# A nanobody on the cofactor-biosynthesis domain: reading the interface edit by edit

## The two sequences

The target is a dinitrogenase iron-molybdenum cofactor biosynthesis domain-containing protein from an Elusimicrobiota bacterium, possibly one domain of a longer chain. The binder is a nanobody. Both are numbered sequentially along the chain shown, not by an antibody scheme.

Target: MIIAATSMGETLDSAFCEKFGRAPYFIIYDTSSSSFKAVKNSAVLLDSGAGPEAVRQLSSFGVQILLAGHIGGNASSALEAAKIKAVTGFSSSKTVEQVLSDFGKNPE

Starting binder: QVQLVESGGGLVRTGGSLRLSCAASGSISSVYITKWYRQAPGLQREWIATILSSRLTFYASSVEGRFTGSRENEETVYLYLNNLEPEDTAVYYCEVYDVLSKRSYWGQGTQVTVSS

Here is the predicted structure of the unmutated complex.
């Protein structure tokens, strides 16, 4: 499965980012290859519409699951249209790896 | 339909090792998670391990450093139990959770007994 997490940095040890649309990075983890890549989020530069633009980027990477802090209404609608399952409520007090662990323990 | 079979349990002395397996049959989606649980007599079922990928495995603090999970292939997951103690005596279960359908599949369990 292809999992995205919003991240302050480029590694699994980076702090998780609670903001979705303006997160500096997405960590894209592929469970089948056990590999990840970091992608700079181009939506951070937008004056408006960062949420829907971030969803377009995730869709282009084949993301199936998004781990996020809070998702606003416009971003939520875009995620549903893109068939991306969002799991929310994760905290910036954790690393991306710790958020992946919490997701694995309770994927709801 | 997915059917799960745990195996590899048995009787072992303190300090011994076992390898448990969780083998799935039937169609399995690429979007599922394997988890291990155990239940000792009179206690609640305890989560002990999650295998998210071959490189991302997570453990309860009670077993970390002693237990190691690995994925052999799309159908089979192992749990290596090392340095076993009498407190590890339990029935061990695997769960396969399909993230997209939100369905869980459970095996019937395998008994592990650790003698002093």
């Amino acid at each position: 499965m292809i999992i995205a997490a919003t991240s302050m940095g480029e590694t699994l040890d980076s702090a998780f980012c609670e903001k979705f649309g303006r997160a500096p990075y997405f960590i894209i983890y592929d469970t089948s290859s056990s590999s990840f890549k970091a992608v700079k989020n181009s939506a951070v530069l937008l004056d408006s519409g960062a949420g829907p633009e971030a969803v377009r980027q995730l869709s282009s990477f084949g993301v199936q699951i998004l781990l996020a802090g809070h998702i606003g209404g416009n971003a939520s609608s875009a995620l549903e249209a893109a068939k991306i399952k969002a799991v929310t409520g994760f905290s910036s007090s954790k690393t991306v790896e710790q958020v992946l662990s919490d997701f694995g323990k309770n994927p709801e | 339909q997915v059917q799960l079979v745990e195996s590899g349990g048995g009787l072992v002395r303190t300090g011994g090792s076992l390898r448990l397996s969780c083998a799935a049959s039937g169609s399995i989606s690429s979007v599922y998670i394997t988890k291990w649980y155990r239940q000792a007599p009179g206690l609640q079922r305890e989560w002990i391990a999650t295998i998210l990928s071959s490189r991302l495995t997570f453990y309860a603090s009670s077993v970390e450093g002693r237990f190691t999970g690995s994925r052999e292939n799309e159908e089979t997951v192992y749990l290596y139990l090392n340095n076993l103690e009498p407190e590890d005596t339990a029935v061990y279960y695997c769960e396969v959770y399909d993230v997209l359908s939100k369905r869980s599949y459970w095996g019937q369990g395998t008994q592990v007994t650790v003698s002093s």

## The site

All structures and outcomes here are calculated; none has been tested at the bench.

The target offers three kinds of surface. One is greasy: M1, I65, F103 and P107, met by the binder's I33, V99 and Y97, with V31 also on M1. Beside it, the target's L100 takes the binder's L52, L56 and F58. The second is a polar edge, Y29 and S34, where the binder's S53 and S54 hydrogen-bond. The third is charged: the binder's K35 bonds to the backbone of the target's K105, while its K102 sits near the target's K85, like facing like.

Each trial edits the parent, meaning the best design so far, and only a predicted improvement replaces it.

## The CDR1 edge and the CDR3 pocket

Trial 1 evaluates binding for S29T + S30G, which is predicted to hurt binding. The parent stays. S29 has no steady target contact and S30 only grazes the target's M1, so little is lost directly, and the model finds no dependable placement for the variant. Glycine may leave this stretch of CDR1 too flexible.

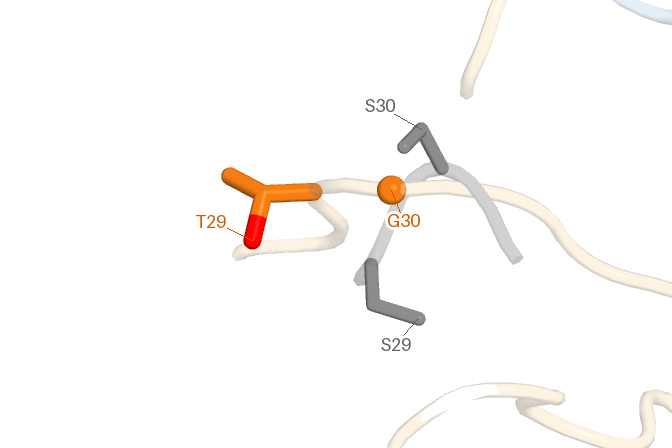
S29T and S30G laid onto the earlier design's pose, old side chains gray and new ones orange, with no target residue close enough to be drawn in blue. These views use one predicted model apiece and draw its polar contacts as dashes; the description keeps to bonds found in a majority of the models.

Given F58H + V99Y + K102R in trial 2, the model expects binding that is greatly diminished, and the parent is kept. F58 had covered the target's L100 and S101, and V99 had nestled against I65, K85 and F103. R102 keeps the positive charge near K85. No reliable pose emerges; the bulk of tyrosine at 99 is a likely problem, though the three edits cannot be separated.

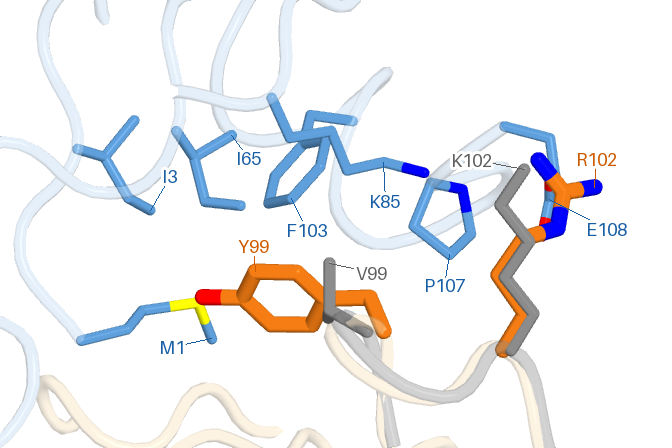
V99Y and K102R laid onto the earlier design's pose, near target residues M1, I65, K85 and F103.

## The polar edge and its neighbors

Trial 3 assesses S30G + S54P; the binder is predicted to underperform the parent, which remains. S54 had held the target's S34 through both its side chain and its backbone, and proline's side chain cannot hydrogen-bond. The variant's pose is not trustworthy. Either that loss or a looser CDR1 at G30 could be responsible.

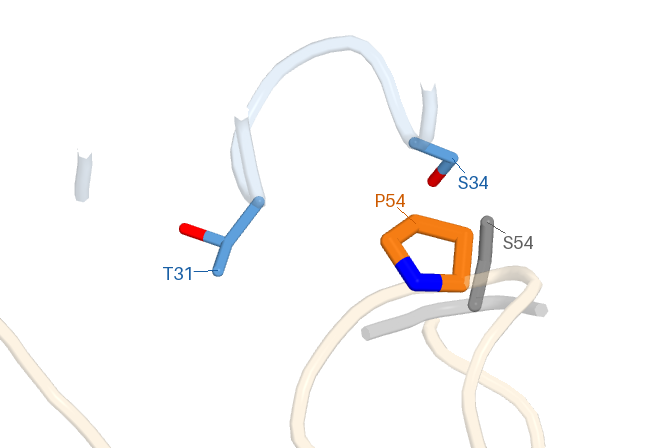
S54P beside target residues T31 and S34.

With T50Q + K102Y in trial 4, the binder is expected to bind far less tightly, so the parent holds. T50 is a small residue resting on the target's G104, and K102 is the lysine near K85. Removing that like charge might have been expected to help, yet the model cannot place the variant with confidence. Glutamine's extra size against G104 may be part of the reason.

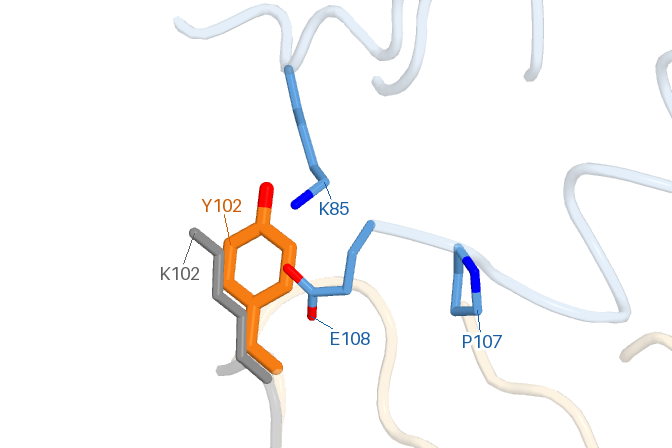
K102Y laid onto the earlier design's pose, near target residues K85, P107 and E108.

Trial 5 evaluates V31M + I33F + V99Y, a set predicted to hurt binding badly; the parent is unchanged. V31 had rested on M1, I33 on M1, F103 and P107, and V99 on I65, K85 and F103. All three replacements are larger, and the predicted complex loses its definition. Crowding in the greasy patch is a reasonable inference.

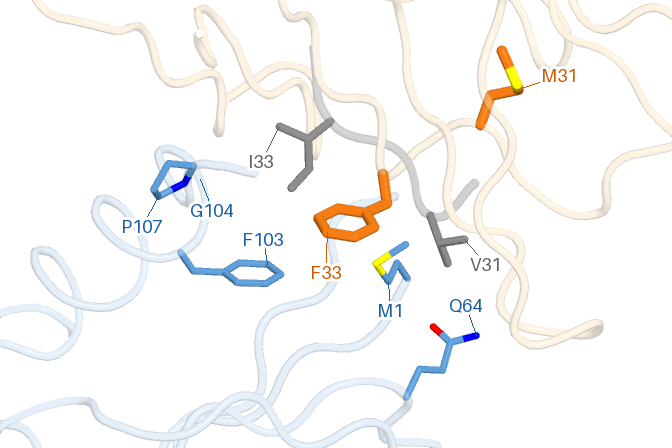
V31M and I33F near target residues M1, F103, G104 and P107.

Given V31T + S54P in trial 6, the model expects binding that is greatly improved, and this design becomes the parent. T31 still sits on the target's M1. P54 now just grazes T31 and S34, having lost both hydrogen bonds, but the neighboring R55 makes a backbone hydrogen bond to S34. That replacement bond may offset the loss. The two edits arrive together, so neither can claim the gain.

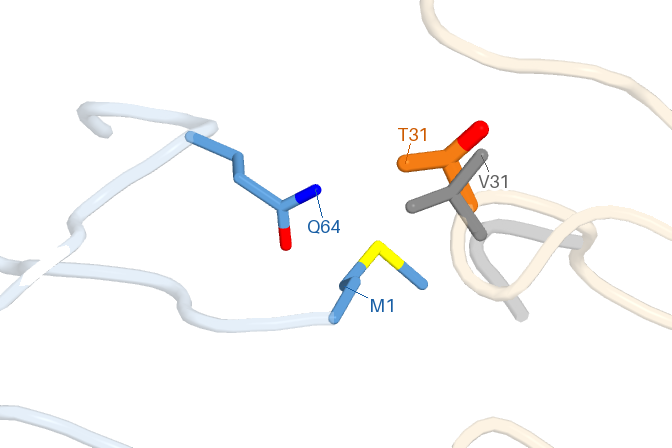
V31T near target residues M1 and Q64.

## L56 and the L100 patch

Trial 7 assesses S29T + S30G + L56I, and the binder is predicted to fall far behind the parent, which stays. In this parent S30 bonds backbone to backbone with the target's M1, and L56 lies on Y29 and L100. Isoleucine is as greasy as leucine, so the added flexibility of G30 is the likelier cost. With no dependable pose, the contacts cannot settle it.

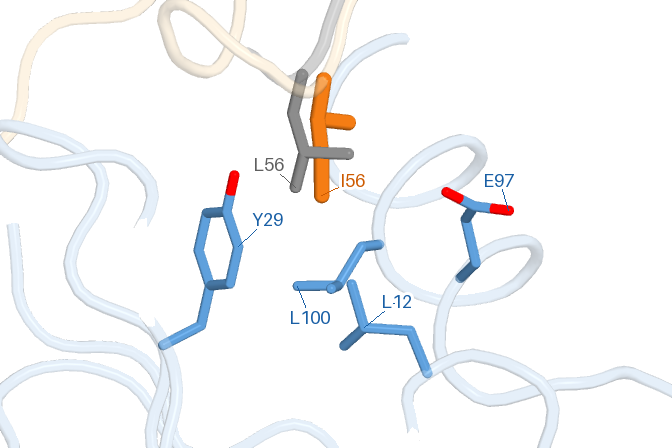
L56I near target residues L12, Y29, E97 and L100.

With L56I + R103V in trial 8, the binder is expected to bind less tightly, and the parent is retained. Here the pose is readable. I56 keeps Y29 and L100 and adds S101, while position 103 has no steady target contact before or after. Elsewhere S30 and T31 reach Q64 and R55 reaches L12, but K35 and W47 lose K105, and I33 loses M1. Losing the hold on K105 probably outweighs the gains.

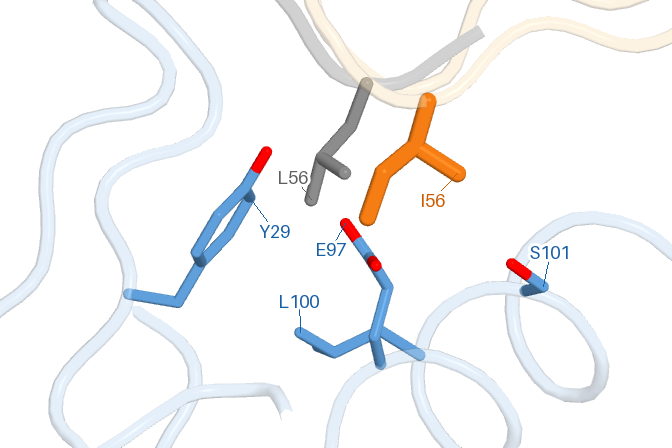
L56I near target residues Y29, E97, L100 and S101.

## S53, Y97 and L100 of the binder

Trial 9 evaluates T31S + S53Y + Y97G, which is predicted to hurt binding severely; the parent stands. T31 had touched the target's M1, S53 had hydrogen-bonded to Y29 and S34, and Y97 had leaned on P107 and E108. The variant has no credible pose. Glycine at 97 removes the whole aromatic side chain, a probable contributor.

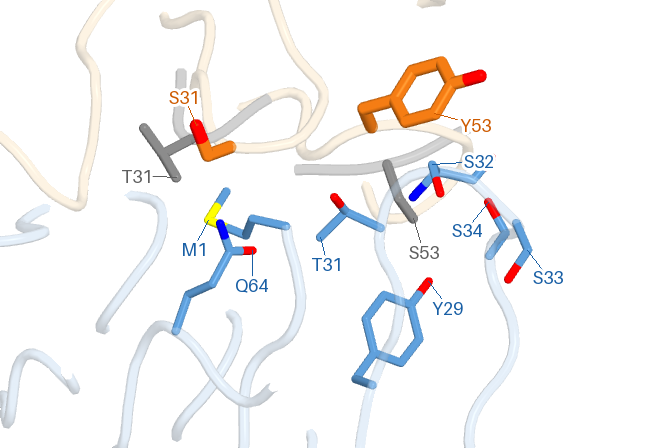
T31S and S53Y laid onto the earlier design's pose, near target residues M1, Y29, T31 and S34.

Given S53D + L100Y in trial 10, the model expects binding that is strongly diminished, and the parent carries on. S53 is a small neutral partner for the target's Y29 and S34, and the binder's L100 packs against K85. Neither contact can be traced in the variant, whose placement is uncertain. A full negative charge at 53 may suit this neutral edge poorly.

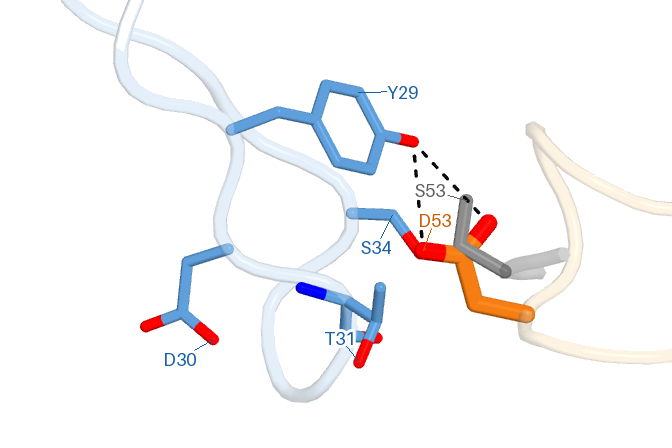
S53D near target residues Y29, D30, T31 and S34.

## R55, F58 and the end of CDR2

Trial 11 assesses R55N + F58Y; the binder is predicted to underperform the parent, which is kept. N55 preserves the backbone hydrogen bond to S34 and still packs there. Y58 holds S101 but lets go of the target's L100, and the binder's unedited L52 loses both I3 and L100. The thinner greasy contact around L100 likely explains the drop.

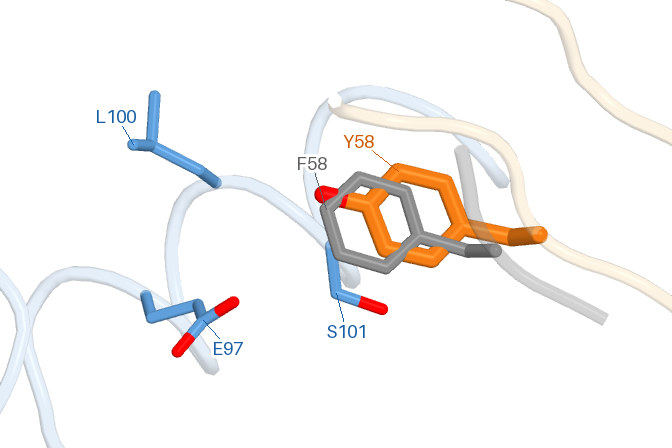
F58Y near target residues E97, L100 and S101.

With S29T + L56I + F58T in trial 12, the binder is expected to bind more tightly, by a plain margin, and it becomes the new parent. T29 still has no steady contact. I56 covers Y29, L100 and S101, while T58 merely brushes S101. R55 leaves the side of S34 for L12 and forms a salt bridge with E97, and Y97 hydrogen-bonds to E108. The new pairing of opposite charges plausibly helps, but no single edit can be credited.

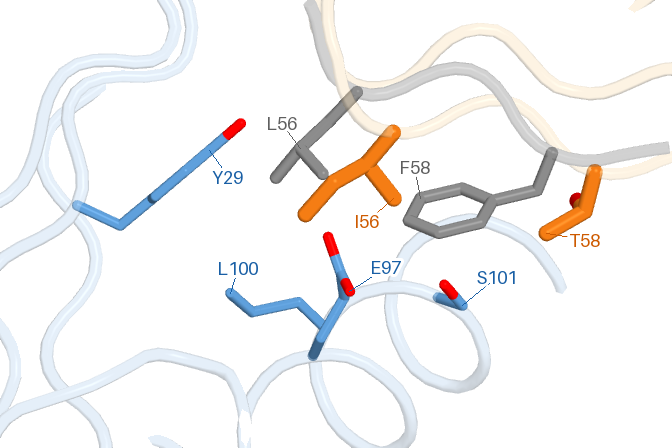
L56I and F58T near target residues Y29, E97, L100 and S101.

## I33 and the greasy patch

Trial 13 evaluates S30G + T31V + I33V, which is predicted to hurt binding; the parent remains. G30 keeps the backbone bond to M1, and V31 grazes M1 and Q64 just as T31 did. The visible change is at 33, where valine touches G104 but no longer M1, F103 or P107. Its smaller side chain probably fills the patch less well.

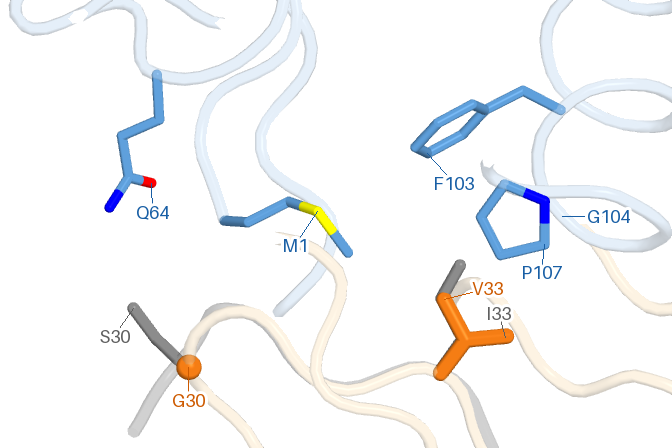
S30G and I33V near target residues M1, Q64, F103, G104 and P107.

Given T31S + I33T + Y97W in trial 14, the model expects binding that is much diminished, so the parent is not replaced. I33 had been buttressing M1, F103 and P107, and Y97 had paired contact on P107 with a hydrogen bond to E108. The model loses its grip on the pose. A polar threonine is a poor match for that greasy patch, though the tryptophan may also contribute.

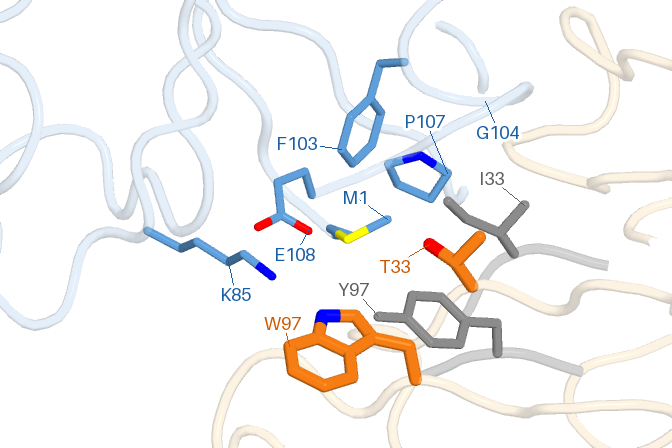
I33T and Y97W near target residues M1, F103, P107 and E108.

Trial 15 assesses T31W + I33S + T50I, and the binder is predicted to trail the parent by a wide margin; the parent stays. T31 had only grazed M1 and Q64, I33 had filled the greasy patch, and T50 had rested on G104. No firm pose results. Serine at 33 is both small and polar where the target is greasy, which likely costs binding, but the other two edits are not excluded.

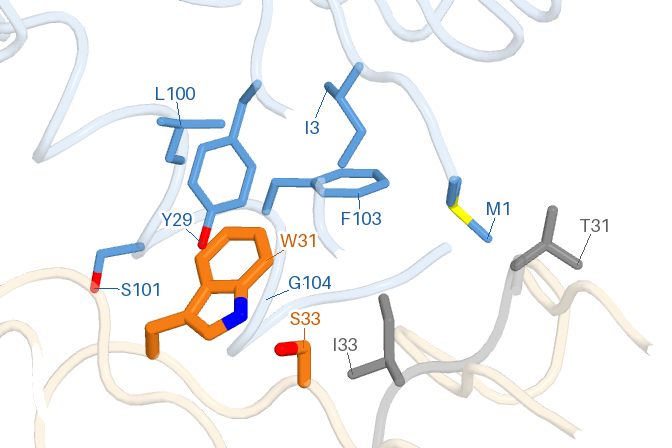
T31W and I33S near target residues M1, F103 and G104.

## L52 and S53 together

With L52I + S53D in trial 16, the binder is expected to bind far less tightly, and the parent is unchanged. I52 keeps T31 and gains G104 but loses the target's L100 and F103. D53 retains the hydrogen bonds to Y29 and S34. Around them, R55 gives up its salt bridge with E97 and its backbone bond to S34, and I33 drops M1. The lost charge pairing probably matters, whichever edit causes it.

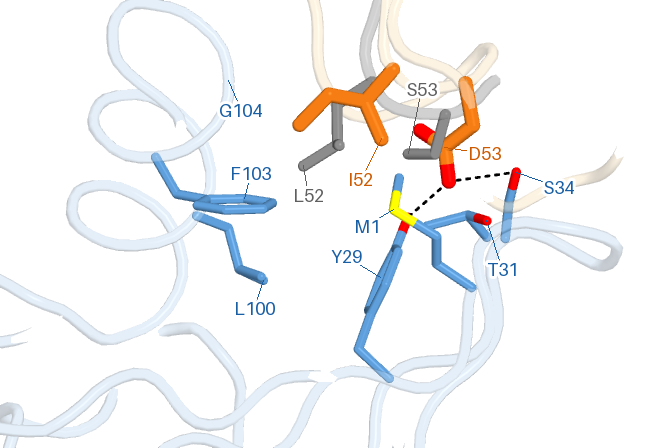
L52I and S53D near target residues Y29, T31, S34, L100 and F103.

## The final interface

The overall best is the design from trial 12, which carries S29T, V31T, S54P, L56I and F58T and is predicted to bind far better than the start.

Final binder: QVQLVESGGGLVRTGGSLRLSCAASGSITSTYITKWYRQAPGLQREWIATILSPRITTYASSVEGRFTGSRENEETVYLYLNNLEPEDTAVYYCEVYDVLSKRSYWGQGTQVTVSS

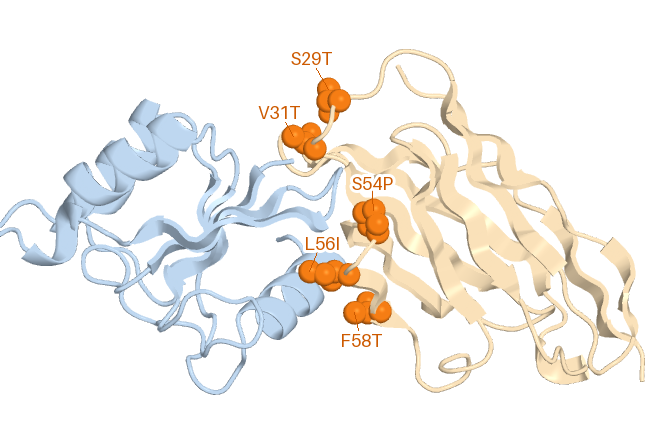
The whole final complex, with the target pale blue, the binder pale orange and the side chains that differ from the start as orange spheres.

## What this target wants from a binder

The predictions favor a mid-sized, greasy side chain at 33, set against M1, F103 and P107: phenylalanine, valine, threonine and serine all appear in losing sets. Valine at 99 suits the neighboring I65 and F103, and tyrosine there fails twice, always in company. At 97, tyrosine serves P107 and E108; glycine and tryptophan both sit in losing combinations.

Along the polar edge, a small neutral serine at 53 is favored over tyrosine or aspartate. R55 is worth keeping for its backbone bond to S34 and its salt bridge with E97. Around the target's L100, leucine at 52 looks important, isoleucine at 56 is acceptable in the right company, and 58 need not be aromatic.

A small threonine at 50 fits G104, and K35 and W47 should keep their hold on K105. Glycine at 30 is best avoided, since all four sets containing it lose, though never alone. K102 remains an open question: it faces a like charge, yet the sets replacing it with arginine or tyrosine both fare far worse.